The target is the bacterial protein ApaG: MTDETVYERTTEGITVRVLPIFLDEQSEPERGHYLWAYQVLIVNRGARTVQLMRRHWIVTDAFGRVQEVEGEGVVGEQPILAPGAQFDYTSGTPLPTPSGFMGGSYLMRDDTGRELTVAIPTFSLNSPESAGHLH

The starting binder is a nanobody, numbered sequentially along its chain: QVKLQESGGGLVQPGGSLRLSCASSVPIFKRNLTGWYRQAPGKQRELVAGIFSEERINYADSVKGRFTISRDDAKNTVFLQMNSLTTEDTAVYYCNALEIRRGGNKNYWGQGTQVTVSS

Predicted structure:
């Protein structure tokens, strides 16, 4: 049986849900290439329209080595989320190790011009090789 | 240079079917995340279907049961079979391949193919 963990966190009414998926077909463990996809769902449960302006990802491998990725938008979009709206996308990350973790934040701007930092839940990146190990 | 080209769009009546194709100039679909997105006028682009592995395929709730994504690696082509179409499916459909890279991912997008569902 294959169980998949869903991670979720809410900041000021903005819920971010992440499902990481190990990509066994695309990975090459014998060459130290481990790949995950992650499906992200962002739901605006608040009362104001927000726009996702920037993303900031923090990726940590099993040796504690950290890589940060920053940029405008996600998948070429700066989605605008009215109250009750949602946006989903898929992206991914490589690691040189069979396990690690990710987290970060989105910088959003609401309809009054206020900026807010929306947390992305920290989630584990696990592979069959790392099953049963704690990191 | 990677080029993605969609085809198979057009005008169709409600309840009809279309099959979209996306050909790649190089063999990229097996090694990368592959999917179809769509964008209706005045709306944001949304994920329609994605292939994560041979055993893991994701569909948007609005198309589940009606659309099927598939891949032919020998032809470097991804397909979207669309059945039971409604006017809500009218959009430009984009093929996407996502290359996962250290230091920043790279998205490859086609130019899009129009699907119009109207009576």
């Amino acid at each position: 049986m294959t169980d998949e963990t869903v991670y979720e966190r809410t900041t000021e009414g903005i819920t971010v849900r992440v499902l990481p998926i190990f990509l066994d077909e695309q990975s090459e463990p014998e060459r130290g290439h481990y790949l995950w996809a992650y499906q992200v769902l962002i739901v605006n449960r608040g009362a104001r329209t927000v726009q996702l302006m920037r993303r900031h990802w923090i990726v940590t491998d099993a040796f504690g080595r950290v890589q940060e990725v920053e940029g405008e938008g996600v998948v070429g979009e700066q989605p605008i989320l009215a109250p009750g709206a949602q946006f989903d996308y898929t992206s991914g990350t490589p690691l040189p190790t069979p396990s690690g973790f990710m987290g970060g934040s989105y910088l959003m701007r609401d309809d009054t011009g206020r900026e807010l930092t929306v947390a992305i839940p920290t989630f584990s990146l696990n592979s069959p090789e790392s099953a049963g190990h704690l990191h | 240079q990677v080029k993605l080209q969609e085809s198979g769009g057009g005008l169709v009546q409600p309840g009809g079917s279309l099959r979209l194709s996306c050909a790649s100039s190089v063999p990229i679909f097996k090694r990368n995340l592959t999917g179809w997105y769509r964008q209706a006028p005045g709306k944001q682009r949304e994920l329609v279907a994605g292939i994560f592995s041979e055993e893991r395929i994701n569909y948007a709730d609005s198309v589940k049961g009606r659309f099927t994504i598939s891949r032919d690696d020998a032809k470097n082509t991804v397909f979207l079979q669309m059945n039971s179409l409604t006017t809500e499916d009218t959009a430009v459909y984009y093929c996407n391949a996502l290359e996962i890279r250290r230091g920043g991912n790279k998205n490859y997008w086609g130019q899009g193919t129009q699907v119009t569902v109207s009576s």

All structures and binding outcomes here come from computer prediction, and none has been measured.

The first step makes R31S, R56E and I100V in the binder. R31 in CDR1 grazes the target's Q26 and E28, R56 in CDR2 forms a salt bridge with E4 and rests on I21, and I100 in CDR3 packs against L35 and G92 through P94. The trio is predicted to destabilize the complex severely. No reliable pose emerges, but a glutamate facing the target's E4 would plausibly replace attraction with repulsion.

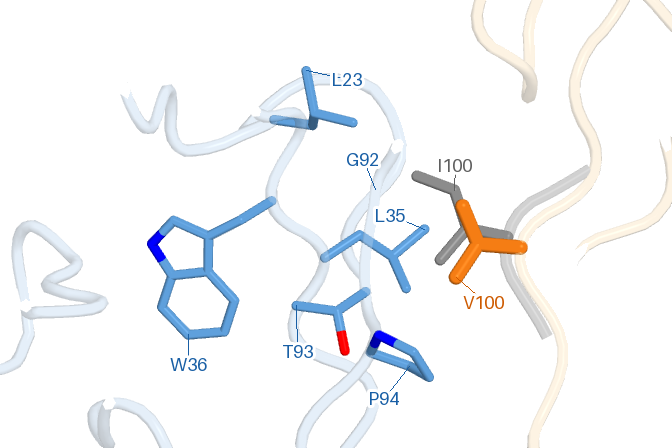
I100V, overlaid on the earlier pose near the target's L35 and G92 through P94, with the old side chain gray, the new one orange and target residues blue. Dashes in these pictures mark polar contacts in a single prediction; some don't hold up in repeat predictions, and the text doesn't count them.

Next come R56I and N105D. Besides R56's link to the target's E4, this involves CDR3's N105, which hydrogen bonds to S91 and the G92 backbone. Binding is predicted to weaken sharply, again without a dependable pose. Isoleucine cannot form a salt bridge and aspartate lacks asparagine's side-chain hydrogen bond donor, so either could be responsible.

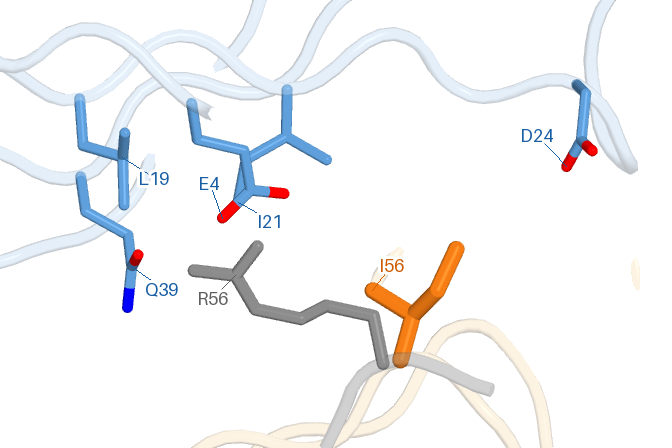
R56I, overlaid on the earlier pose near the target's E4, L19 and I21.

The third step combines S53T, E54K and R102W. In CDR2, S53 brushes the target's D24 and E25, while E54 lies against the like-charged E25. CDR3's R102 just reaches Q67 and P94. These mutations are predicted to stabilize the complex and become the baseline. T53 packs on the target's L23, K54 makes a backbone hydrogen bond with E25, and W102 settles against H33 and P94 through P96. Relieved repulsion and a broad ring covering the prolines may both contribute.

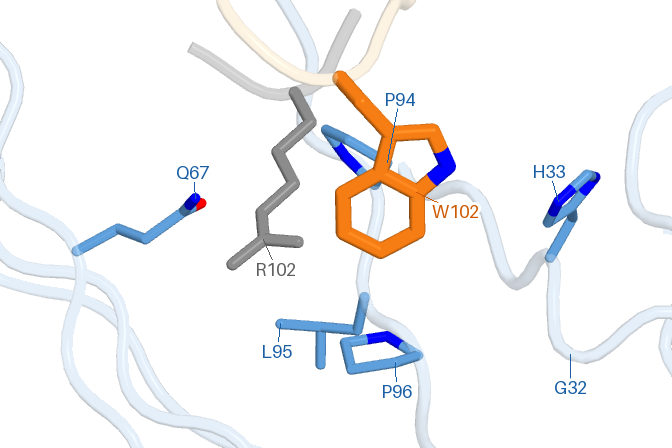
R102W beside the target's H33 and P94 through P96.

R31L and L33D then alter CDR1, where R31 skims the target's Q26 and L33 packs on L23 and A37. The pair is expected to hurt badly. With no trustworthy pose, one can only infer that a carboxylate is costly to bury against these nonpolar residues.

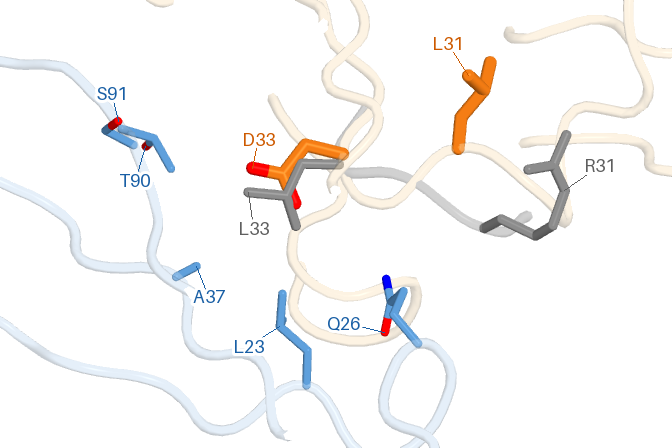
L33D and R31L, overlaid on the earlier pose near the target's L23, Q26 and A37.

T53M and W102F replace the residues covering the target's L23 and its H33 and proline patch, respectively. Predicted binding is essentially unchanged, and the baseline stays. M53 touches L23 and E25, and F102 keeps the tryptophan's partners, although the binder's F52 leaves A37. A smaller aromatic ring seems adequate at 102.

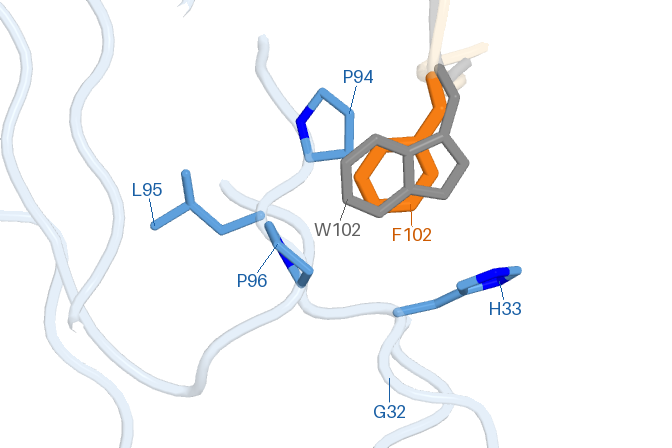
W102F beside the target's H33 and P94 through P96.

The sixth step pairs R101F with N105S in CDR3. R101 hardly meets the target's P94, while N105 hydrogen bonds to the G92 backbone. This is predicted to weaken binding. F101 finds no lasting partner, and S105 only grazes S91, with packing shifting elsewhere. Serine may be too short to keep the backbone bond.

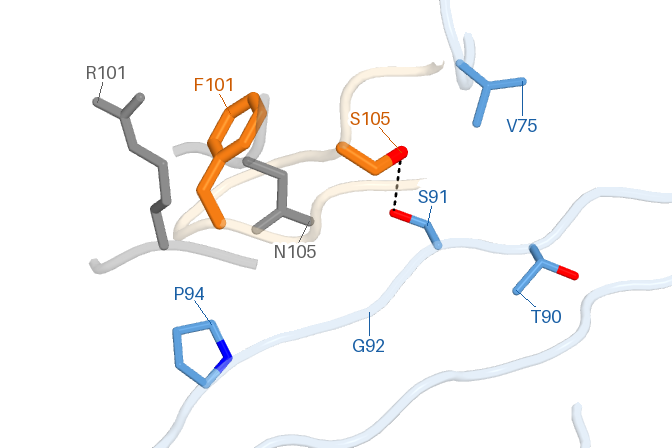
N105S and R101F with the target's S91, G92 and P94.

R31L returns alongside L33M and I100W. R31 lightly touches the target's Q26, L33 rests on L23 and A37, and I100 lies along L35 and G92 through P94. The model predicts strong destabilization and gives no firm pose. Tryptophan may overcrowd the space at 100, though the mutations cannot be judged separately.

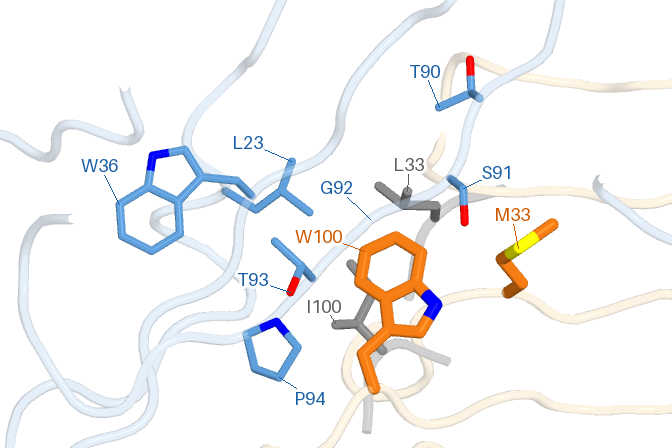
I100W and L33M with the target's L23 and T90 through P94.

Now N32T is paired with F52D. CDR1's N32 brushes the target's Q26, whereas CDR2's F52 packs on I21, A37, Q39 and T90 and makes a backbone hydrogen bond with Q26. Together they are expected to hurt greatly. T32 has no steady partner, D52 only grazes I21, and the binder's T53 and K54 lose their earlier contacts, although K54 gains a salt bridge to D24. Removing the ring probably deprives CDR2 of its anchor.

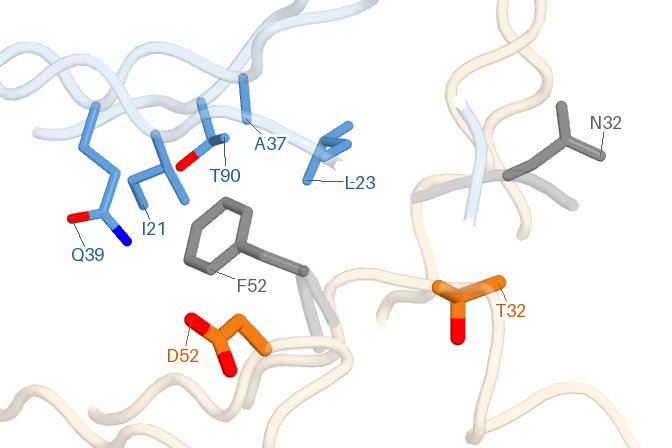
F52D and N32T with the target's I21, A37, Q39 and T90.

The ninth step makes N58L and N107Y. CDR2's N58 packs against and hydrogen bonds to the target's Q39, while CDR3's N107 has no consistent contact. The pair is predicted to strengthen binding and is carried forward. L58 still packs on Q39, and Y107 reaches V75 while hydrogen bonding to S91 and the T90 backbone. Tyrosine's length, ring and hydroxyl likely put an idle position to work, though leucine may share the credit.

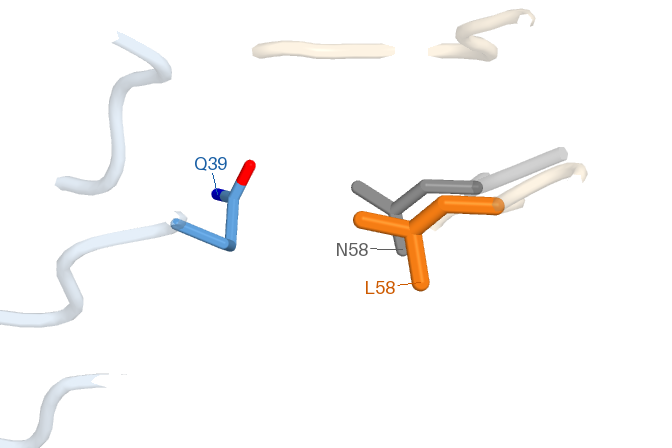
N58L beside the target's Q39.

L33V and R56K follow, at residues touching the target's L23 and its E4 and I21, respectively. They are expected to help, and both join the baseline. Each keeps its partners. Elsewhere, the binder's framework Y37 gains a hydrogen bond to T90 and I100 reaches A37, while R31 loses a salt bridge to E28. Smaller side chains may let the surfaces settle together, but the direct contacts do not explain the gain.

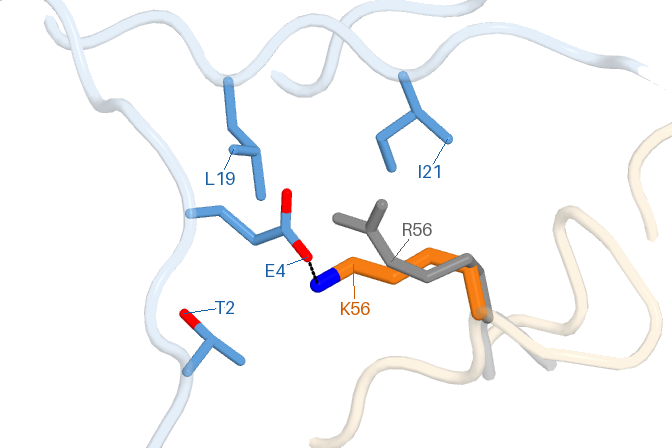
R56K beside the target's E4 and I21.

R31Q and I100N change a residue skimming the target's Q26 and one packed on A37, G92 and T93. A large loss of stability is predicted. Q31 makes a backbone hydrogen bond with Q26, and N100 touches L23 and G92 but leaves A37 and T93. Valine, tryptophan and asparagine have all fared poorly at 100, suggesting that isoleucine's shape and nonpolar character both matter. Each came with an R31 mutation, however, so that arginine may matter too.

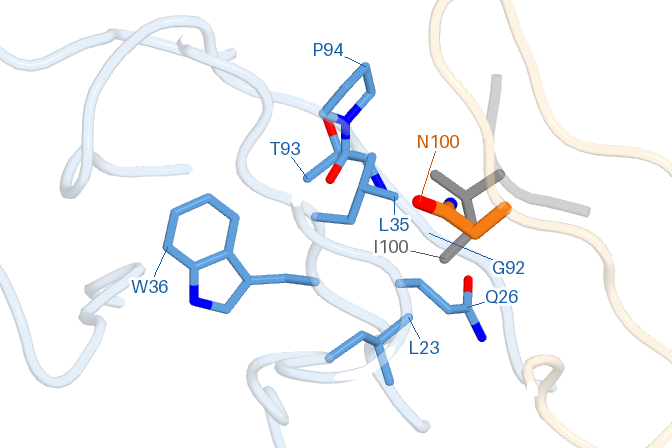
I100N with the target's L23 and G92 through P94.

The twelfth step restores starting residues through T53S, K56R and W102R. In the baseline, T53 touches the target's L23, K56 engages E4 and I21, and W102 covers H33 and P94 through P96. Reverting is predicted to destabilize the complex. R56 keeps its salt bridge, but S53 only brushes D24 and E25, and R102 retains just P94. Lost packing is the likeliest cause.

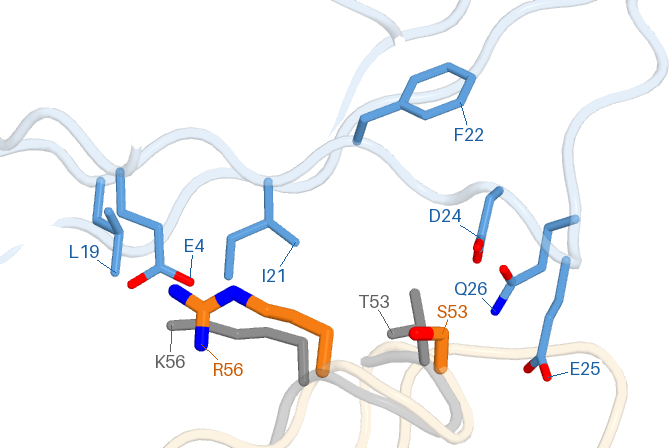
K56R and T53S with the target's E4, I21, D24 and E25.

Next are F52H, K54L and Y107T. F52 packs on the target's I21, A37 and T90, K54 engages E25, and Y107 spans V75, T90 and S91. Binding is predicted to weaken greatly. H52 keeps I21 and the backbone bond with Q26 but releases A37 and T90, L54 loses its hydrogen bond, and T107 makes no steady contact. Losing both large aromatic side chains probably loosens the hold around T90.

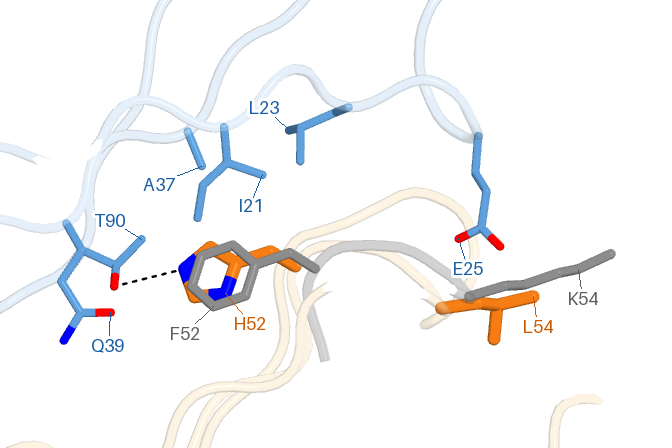
F52H and K54L with the target's I21, E25, A37 and T90.

L98P and W102S alter CDR3, where L98 lies on the target's T90 and S91 and W102 covers the H33 and proline patch. This combination is expected to hurt. P98 keeps only T90 and S102 only P94, and the binder's Y107 loses its bond to the T90 backbone. Serine, like arginine, apparently cannot replace a ring here, and proline may also distort the loop.

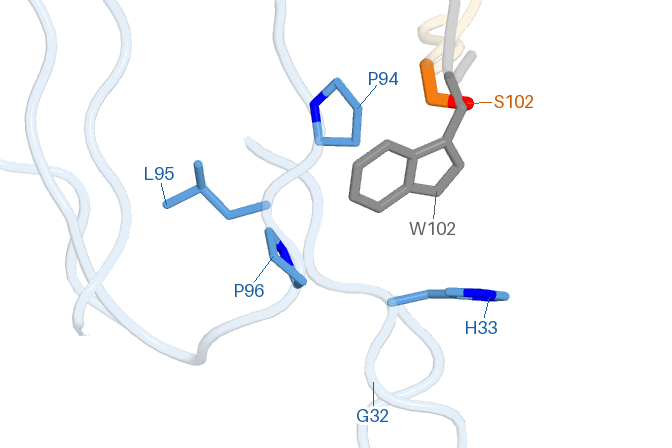
W102S beside the target's H33 and P94 through P96.

V33M and Y107H replace the valine on the target's L23 and the tyrosine bridging V75, T90 and S91. The result is predicted to destabilize the complex. M33 extends to A37 and T90, while the binder's I100 loses A37. H107 keeps V75 but forms none of tyrosine's hydrogen bonds. Their loss, perhaps with crowding by methionine, seems to outweigh the added packing.

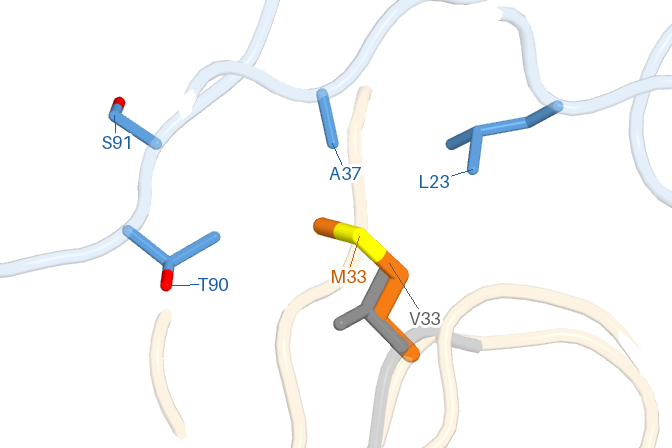
V33M with the target's L23, A37 and T90.

The best design carries L33V, S53T, E54K, R56K, N58L, R102W and N107Y, and is predicted to bind far more strongly than the start: QVKLQESGGGLVQPGGSLRLSCASSVPIFKRNVTGWYRQAPGKQRELVAGIFTKEKILYADSVKGRFTISRDDAKNTVFLQMNSLTTEDTAVYYCNALEIRWGGNKYYWGQGTQVTVSS

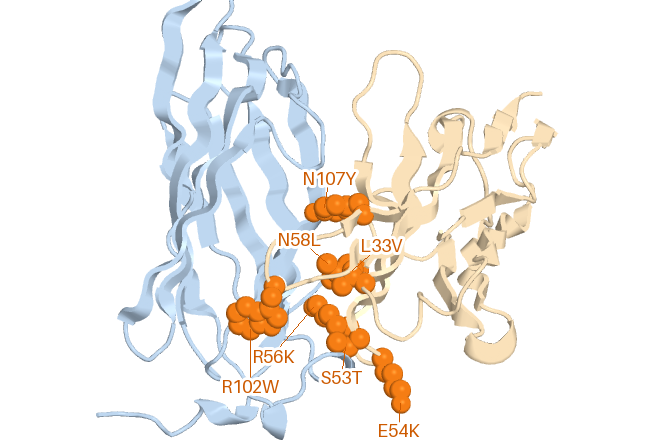
The whole final complex, with the target pale blue, the binder pale orange and side chains that differ from the start as orange spheres.

Although no mutation was tested alone, the predictions favor nonpolar cover for the target's strands. That means phenylalanine at binder position 52 over I21, A37 and T90, a compact valine at 33, and leucine at 58, which ends up on L19 and I21. Threonine or methionine at 53 reaches L23. In CDR3, they favor L98 and I100 along the target's T90 through T93, an aromatic ring at 102 over H33 and the prolines, and N105 and Y107 for hydrogen bonds to T90 through G92.

The target's acidic E4 and E25 appear to suit lysines at binder positions 56 and 54. The framework adds support that no step mutates, with Y37, Q44, R45 and L47 bonding to the target's T90, I80, E77 and D88, respectively. The predictions argue against acidic residues at binder positions 33, 52, 56 and 105, against giving up the large rings at 52, 102 and 107, and against changing I100 and R31 together.